The starting design was an antibody Fv modelled against an AbrB family transcriptional regulator.

Target: MKPAGIVRKVDQLGRIVLPKSLRNRFRMNEGDPVEILVQGDHIILERYRPRCVFCSTLDGVFEFKEKHICQECLQQVTGKE

Starting Fv: VH: EVQLQQSGAELVKPGASVKLSCTASGFPSNDIDIHWVKQRPEKGLEWIGRIILQNGNIKYDPKFQDKATITADTSSNTAYLQLSSLTSEDTAVYYCAGPRTVPKEYWGQGTTLTVSS VL: DIQMTQSPASLSASVGETVTITCRASGNIGGFLAWYQQKQGKSPQLLVYNANKLADGVPSRFSGSGSGTQYSLKINSLQPEDFGSYYCQHRYIAPYTFGGGTKLEIK

The predicted pose of the binder on its target:
């Protein structure tokens, strides 16, 4: 682990600026969804990856009304195959 | 750091069964998908199946449904691939892959299985 | 099930050349297409996902394109480290099948 990091202050609205180099490195740019996790005494930021609401697959997933459905589950719901 | 570590090489006789393992480490949660891929010598990659550790959901390529059984132990973030009724066609390197597919995907180092009389 | 037809099966090219590898899907895969590189004796590594997005750490001389059933991987200005095998895979609907592969030999 590097002995020094980048220091930022939390503002009065609870916001913190992610440095541009980190945003690009971890694909957390404007509009990209970020998931906030807690592990021990650490806060972990990860790029959020939507899963199918039915089977939880990450593959073949499209968005409908802010929910995500995979192709297999879509076919099952519509009676295809 | 995120890592997929696979079990060591196996030399087995035809007709036997074998169980290969793949352990994910460095993850902050058990929100993990593991895919299994077969590669025979001088052949391409074949997708075997995938398990979602969070809920145990499994999918197989139909041509492996009678050969392969995928299981997992969520307490150790380990997925298993069991191969039964081994023949020479099962001689291959077996990879596990996942658990985050984009923009970075992790692959294990591969497990060489040799089926020989 | 969707089958992936990859061409050419083998390809020989010189350093500095530009090459293109293609994959055709037997049905529409909606851009859910990945490209992998596998060097001799190593695990596959993701190059491109969702048809045209570069994975982390992949040089910009690699690019993917395509939609529907037709997809391509282009490698500009080949380098010695680019030799190896290349595979496409769709991630549209299980089974997530691979193309037959392309062996790229650099002369």
């Amino acid at each position: 682990m590097k002995p020094a990091g980048i220091v930022r202050k939390v503002d009065q609205l609870g916001r913190i600026v992610l440095p541009k180099s980190l945003r690009n490195r971890f694909r957390m740019n404007e509009g990209d969804p970020v998931e906030i996790l807690v592990q021990g005494d650490h806060i972990i930021l990860e790029r959020y990856r939507p899963r199918c609401v039915f089977c939880s697959t990450l593959d073949g997933v499209f968005e409908f009304k802010e929910k995500h459905i995979c192709q297999e589950c879509l076919q099952q719901v519509t009676g295809k195959e | 750091e995120v890592q997929l570590q696979q079990s060591g090489a196996e030399l087995v006789k035809p007709g036997a069964s074998v169980k290969l393992s793949c352990t994910a480490s460095g993850f902050p949660s058990n929100d993990i998908d593991i895919h299994w891929v077969k590669q025979r010598p001088e052949k391409g990659l074949e997708w075997i199946g995938r398990i979602i550790l969070q809920n145990g959901n499994i999918k197989y390529d139909p041509k492996f449904q009678d050969k392969a059984t995928i299981t997992a132990d969520t307490s150790s973030n380990t997925a298993y691939l069991q191969l039964s009724s081994l023949t020479s066609e099962d001689t291959a390197v077996y990879y596990c892959a996942g658990p985050r597919t984009v923009p970075k995907e992790y692959w294990g180092q591969g497990t060489t299985l040799t089926v020989s009389s | 099930d969707i089958q992936m037809t990859q061409s050419p099966a083998s390809l020989s090219a010189s350093v500095g050349e530009t090459v293109t590898i293609t994959c055709r899907a037997s049905g529409n895969i909606g851009g859910f297409l990945a490209w992998y590189q596998q060097k001799q004796g190593k695990s596959p590594q993701l190059l491109v996902y969702n048809a045209n997005k570069l994975a982390d750490g992949v040089p910009s001389r690699f690019s993917g394109s395509g939609s529907g059933t037709q997809y391509s991987l282009k490698i500009n200005s080949l380098q010695p480290e680019d030799f190896g095998s290349y595979y496409c895979q769709h991630r549209y609907i299980a089974p997530y099948t691979f193309g037959g592969g392309t062996k790229l030999e650099i002369k």

Numbering is sequential along each chain; antibody residues carry VH or VL, and unprefixed residues are the target's. CDR-H1 lay against the target's strands and Arg51, and CDR-H2 against the Cys55–Thr57 loop. CDR-H3 reached Glu46 and Arg27, CDR-L2 also met Arg27, and CDR-L3 spanned Asp59, Gly60 and the helical Gln71 and Glu72. All structures and binding effects were computed, not measured.

## Mutant 1

VH Pro28→Ile, in CDR-H1, was predicted to be neutral. Isoleucine packed on Leu37 and Ile44 as proline had, losing only Glu46, so either nonpolar residue apparently suited this patch.

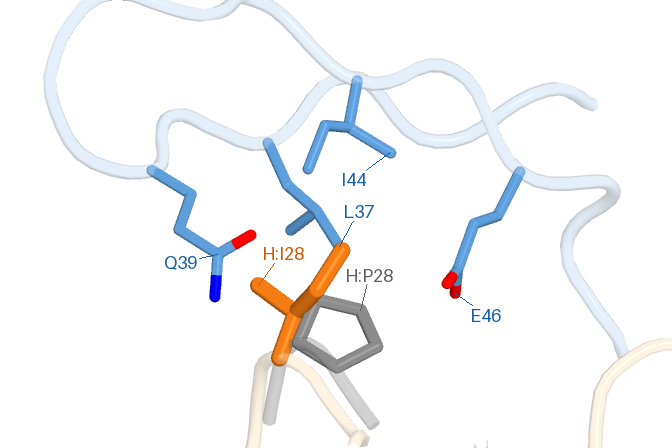
VH Pro28→Ile near Leu37, Ile44 and Glu46, with the old side chain gray, the new orange and target residues blue. The close-ups each come from a single predicted structure, whose polar contacts are dashed; the description keeps to bonds found in a majority of the models.

## Mutant 2

VH Asp31→Trp was predicted to be beneficial. Aspartate had formed a salt bridge with Arg51; tryptophan instead packed against Arg51 and Ser56, with a backbone hydrogen bond to Arg51. Covering the arginine with a broad ring was probably worth more than pairing with its charge. This mutant became the parent.

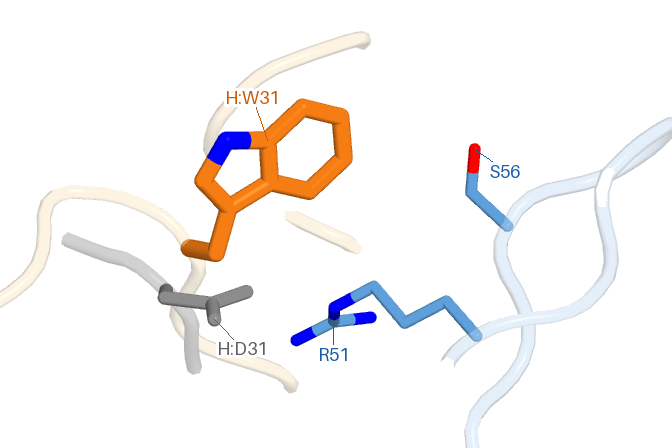
VH Asp31→Trp beside Arg51 and Ser56.

## Mutant 3

For VL Tyr92→Lys/Tyr96→Asn, the predicted effect was strongly negative. These CDR-L3 tyrosines had packed on Gln71 and Asp59, respectively, the first also hydrogen bonding. The mutant could not be placed reliably, leaving the cause uncertain.

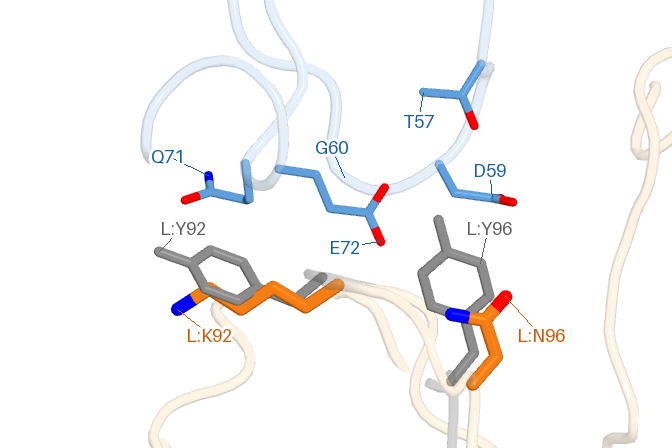
VL Tyr92→Lys/Tyr96→Asn near Asp59, Gln71 and Glu72.

## Mutant 4

VH Phe27→Arg/Asp33→Pro/Arg50→Asn with VL Arg91→Met was predicted to diminish binding sharply. The substitutions removed the side chains behind two salt bridges, VH Asp33 to Arg51 and VL Arg91 to Asp59, and VH Arg50's hydrogen bond to Thr57. No trustworthy binding mode emerged, and no single substitution could be blamed.

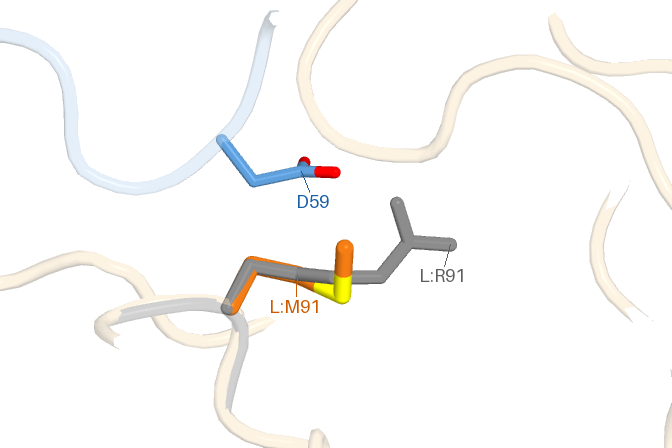
VL Arg91→Met beside Asp59, with the mutant superimposed on the parent's pose.

## Mutant 5

VH Trp31→Glu with VL Arg91→Gln was predicted to be deleterious. Glutamate restored a salt bridge to Arg51 but lost the packing on Ser56. Glutamine kept the backbone bond to Gly60 while giving up Asp59 entirely. Either loss could have mattered.

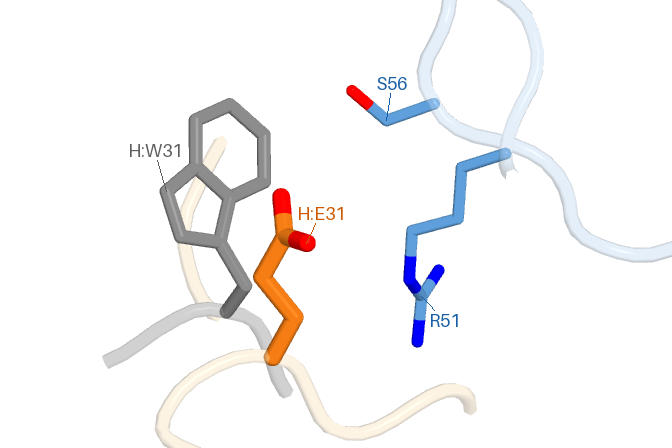
VH Trp31→Glu beside Arg51 and Ser56.

## Mutant 6

VL Lys53→Asn/Leu54→Tyr, in CDR-L2, was predicted to boost binding and was carried forward. Both old residues had only grazed Arg27; asparagine did likewise, and tyrosine made no persistent contact. The contacts did not explain the gain, though removing a positive charge near Arg27 may have helped.

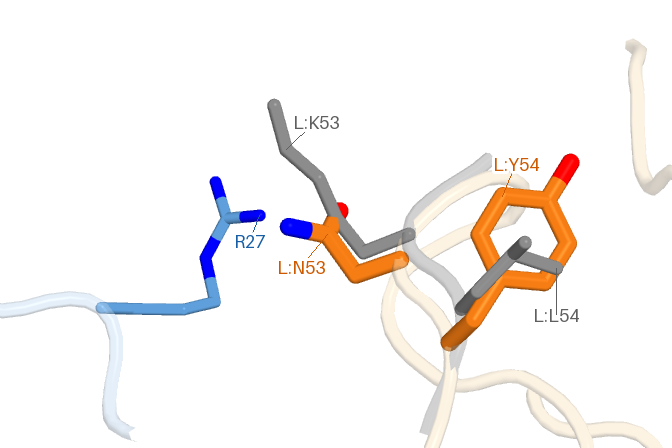
VL Lys53→Asn/Leu54→Tyr near Arg27.

## Mutant 7

The predicted effect of VH Pro28→Ile/Gln54→Glu/Thr101→His with VL Arg91→Lys was strongly negative. Lysine still packed on Asp59 but formed no salt bridge, histidine lost threonine's faint contact with Glu46, and VH position 54 remained uninvolved. Hydrogen bonds to Gln39 and Ser56 disappeared elsewhere. The isoleucine, previously neutral alone, kept its packing and seemed the least likely cause.

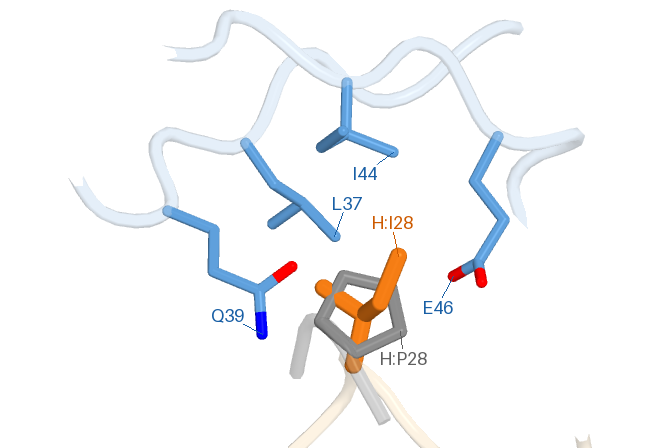
VH Pro28→Ile near Leu37 and Ile44.

## Mutant 8

VH Gln54→Gly/Pro99→Glu/Pro103→Trp with VL Ala94→Ser was predicted to be beneficial. In CDR-H3, glutamate replaced a glancing contact with Leu58 by packing there and pairing with Arg49, although it lay near the like-charged Asp59. Tryptophan packed on Arg27 and Arg47, whereas proline had rested on Phe26. Serine added a hydrogen bond to Glu72, and glycine made no lasting contact. All four entered the parent, their individual shares unresolved.

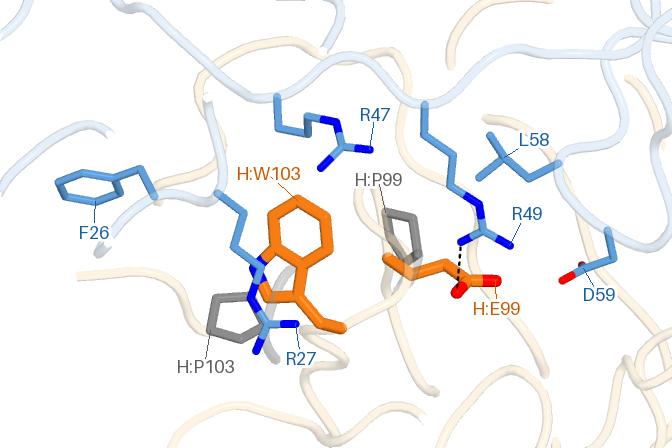
VH Pro99→Glu/Pro103→Trp among Arg27, Arg47, Arg49 and Leu58, with the previous binder superimposed on the new pose.

## Mutant 9

VH Pro28→Val/Arg100→His/Val102→Ser/Trp103→Ser was predicted to be highly deleterious. Histidine hydrogen bonded to Glu46 but lacked arginine's salt bridges to Glu35 and Glu46. The serines surrendered packing on Arg49, Arg27 and Arg47, and valine shifted away from Leu37. Stripping bulk and charge from CDR-H3 was a plausible cause.

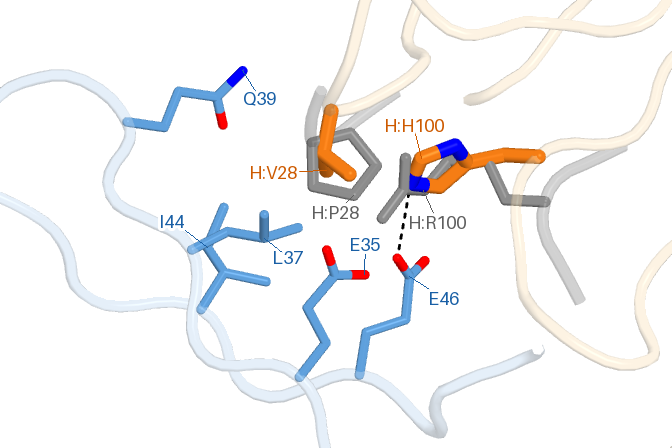
VH Pro28→Val/Arg100→His near Glu35, Leu37, Ile44 and Glu46.

## Mutant 10

VH Trp103→Gly alone was predicted to diminish binding greatly. Packing on Arg27 and Arg47 vanished, as did the salt bridge from VH Glu99 to Arg49. This isolated the tryptophan's importance and suggested that it both covered the arginines and steadied CDR-H3, which flexible glycine could not do.

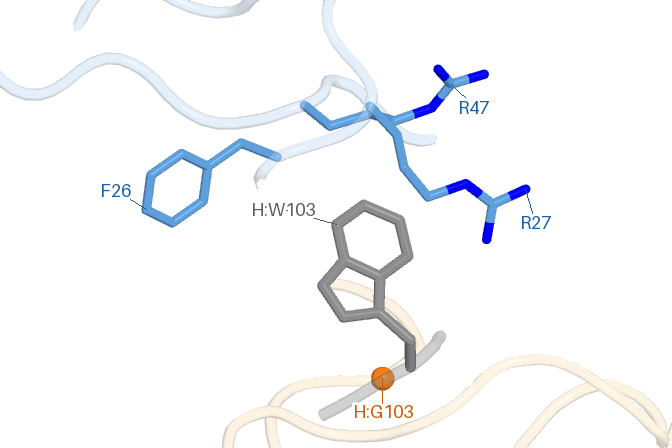
VH Trp103→Gly near Phe26, Arg27 and Arg47.

## Mutant 11

VH Phe27→Tyr with VL Tyr92→Leu left predicted binding essentially unchanged. VH position 27 bonded to Gln39 through its backbone with either ring. Leucine preserved the packing on Gln71 without tyrosine's hydrogen bond, implying that this bond was dispensable. The parent was retained.

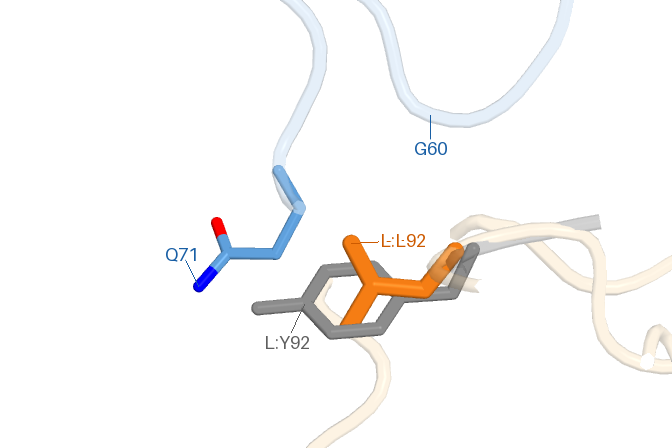
VL Tyr92→Leu near Gly60 and Gln71.

## Mutant 12

For VH Phe27→Leu/Asp33→Tyr with VL Tyr54→Lys/Asp56→Trp, the predicted effect was strongly negative. Leucine and lysine preserved the backbone bonds to Gln39 and Arg27, but both aspartates' salt bridges, to Arg51 and Arg27, were lost. Tyrosine's new contacts with Ser56 and Thr57 apparently could not compensate, and tryptophan merely brushed Arg25 and Phe26.

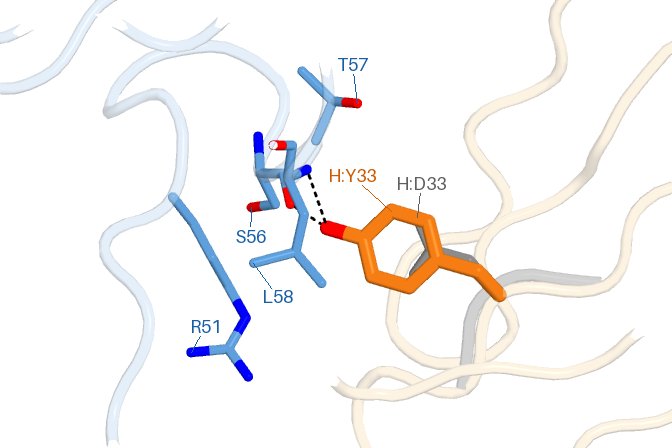
VH Asp33→Tyr among Arg51, Ser56, Thr57 and Leu58.

## Mutant 13

VH Asp33→Leu with VL Tyr54→Gln was predicted to be deleterious. Glutamine kept the backbone bond to Arg27. Leucine packed on Thr57 and Leu58 but could not pair with Arg51, and VH Trp31 also lost its packing on that arginine. This again pointed to the aspartate, without isolating it.

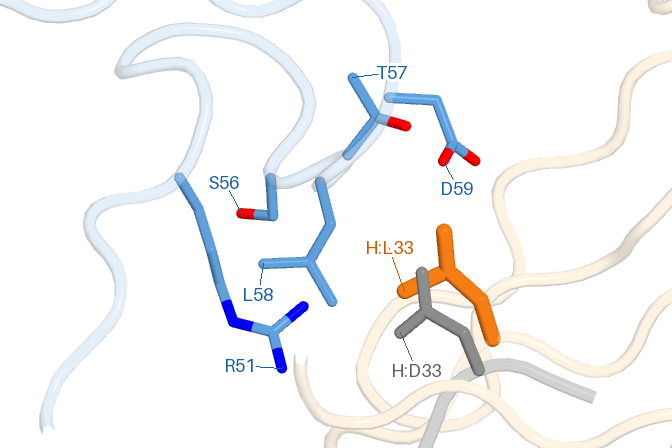
VH Asp33→Leu near Arg51, Thr57 and Leu58.

## Mutant 14

VL Arg91→Asn was predicted to be neutral, so the parent stood. Asparagine replaced the salt bridge to Asp59 with a hydrogen bond, kept the packing and the Gly60 backbone bond, and removed a positive charge near Arg49. A polar bond to Asp59, lacking with glutamine and lysine, may have mattered more than charge.

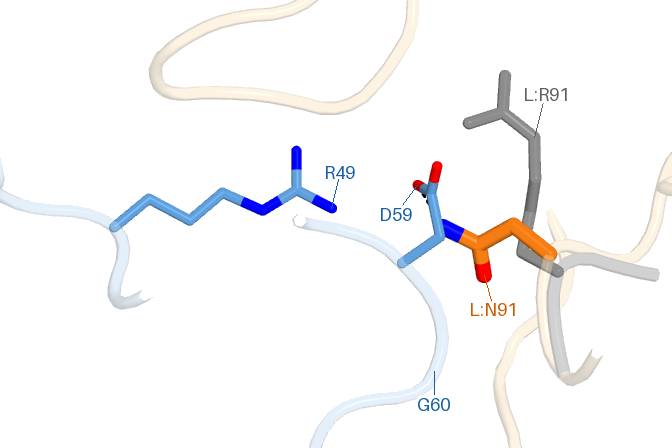
VL Arg91→Asn among Arg49, Asp59 and Gly60.

## Mutant 15

VL Ser94→Lys made no appreciable difference to predicted binding and was not kept. Lysine exchanged serine's hydrogen bond to Glu72 for packing and a backbone bond; despite their opposite charges, no salt bridge formed.

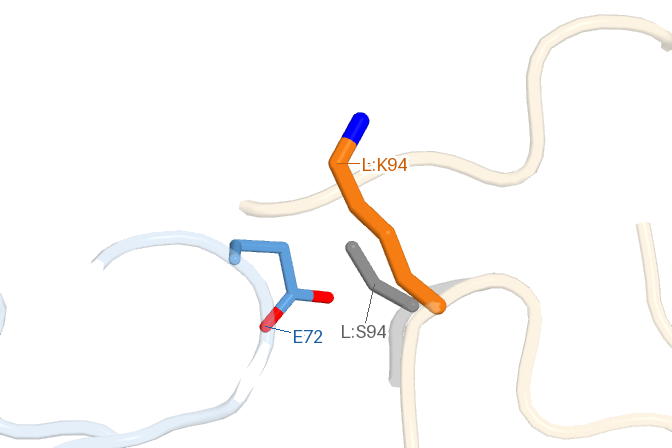
VL Ser94→Lys beside Glu72.

## What the target favored

The best design was mutant 8, predicted to bind far better than the start. It carried VH Asp31→Trp/Gln54→Gly/Pro99→Glu/Pro103→Trp and VL Lys53→Asn/Leu54→Tyr/Ala94→Ser.

Final Fv: VH: EVQLQQSGAELVKPGASVKLSCTASGFPSNWIDIHWVKQRPEKGLEWIGRIILGNGNIKYDPKFQDKATITADTSSNTAYLQLSSLTSEDTAVYYCAGERTVWKEYWGQGTTLTVSS VL: DIQMTQSPASLSASVGETVTITCRASGNIGGFLAWYQQKQGKSPQLLVYNANNYADGVPSRFSGSGSGTQYSLKINSLQPEDFGSYYCQHRYISPYTFGGGTKLEIK

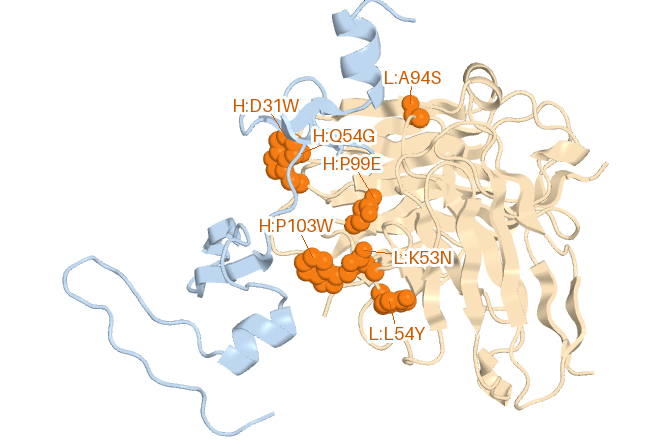
The final complex, with the target pale blue, the binder pale orange and side chains differing from the start as orange spheres.

The predictions favored covering the target's arginines with large aromatic rings: VH Trp31 on Arg51, and VH Trp103 on Arg27 and Arg47. Evidence from combined substitutions also supported complementary charges, with VH Asp33 at Arg51, VH Glu99 at Arg49, VL Asp56 at Arg27, and VH Arg100 at Glu35 and Glu46.

Other sites appeared more tolerant: proline or isoleucine at VH 28, tyrosine or leucine at VL 92, serine or lysine at VL 94, and arginine or asparagine bonding to Asp59 from VL 91. The predictions argued against shrinking VH Trp103 to a tiny residue, replacing both CDR-L3 tyrosines with polar residues, or trading the salt bridges of VH Asp33 and VL Asp56 for bulk.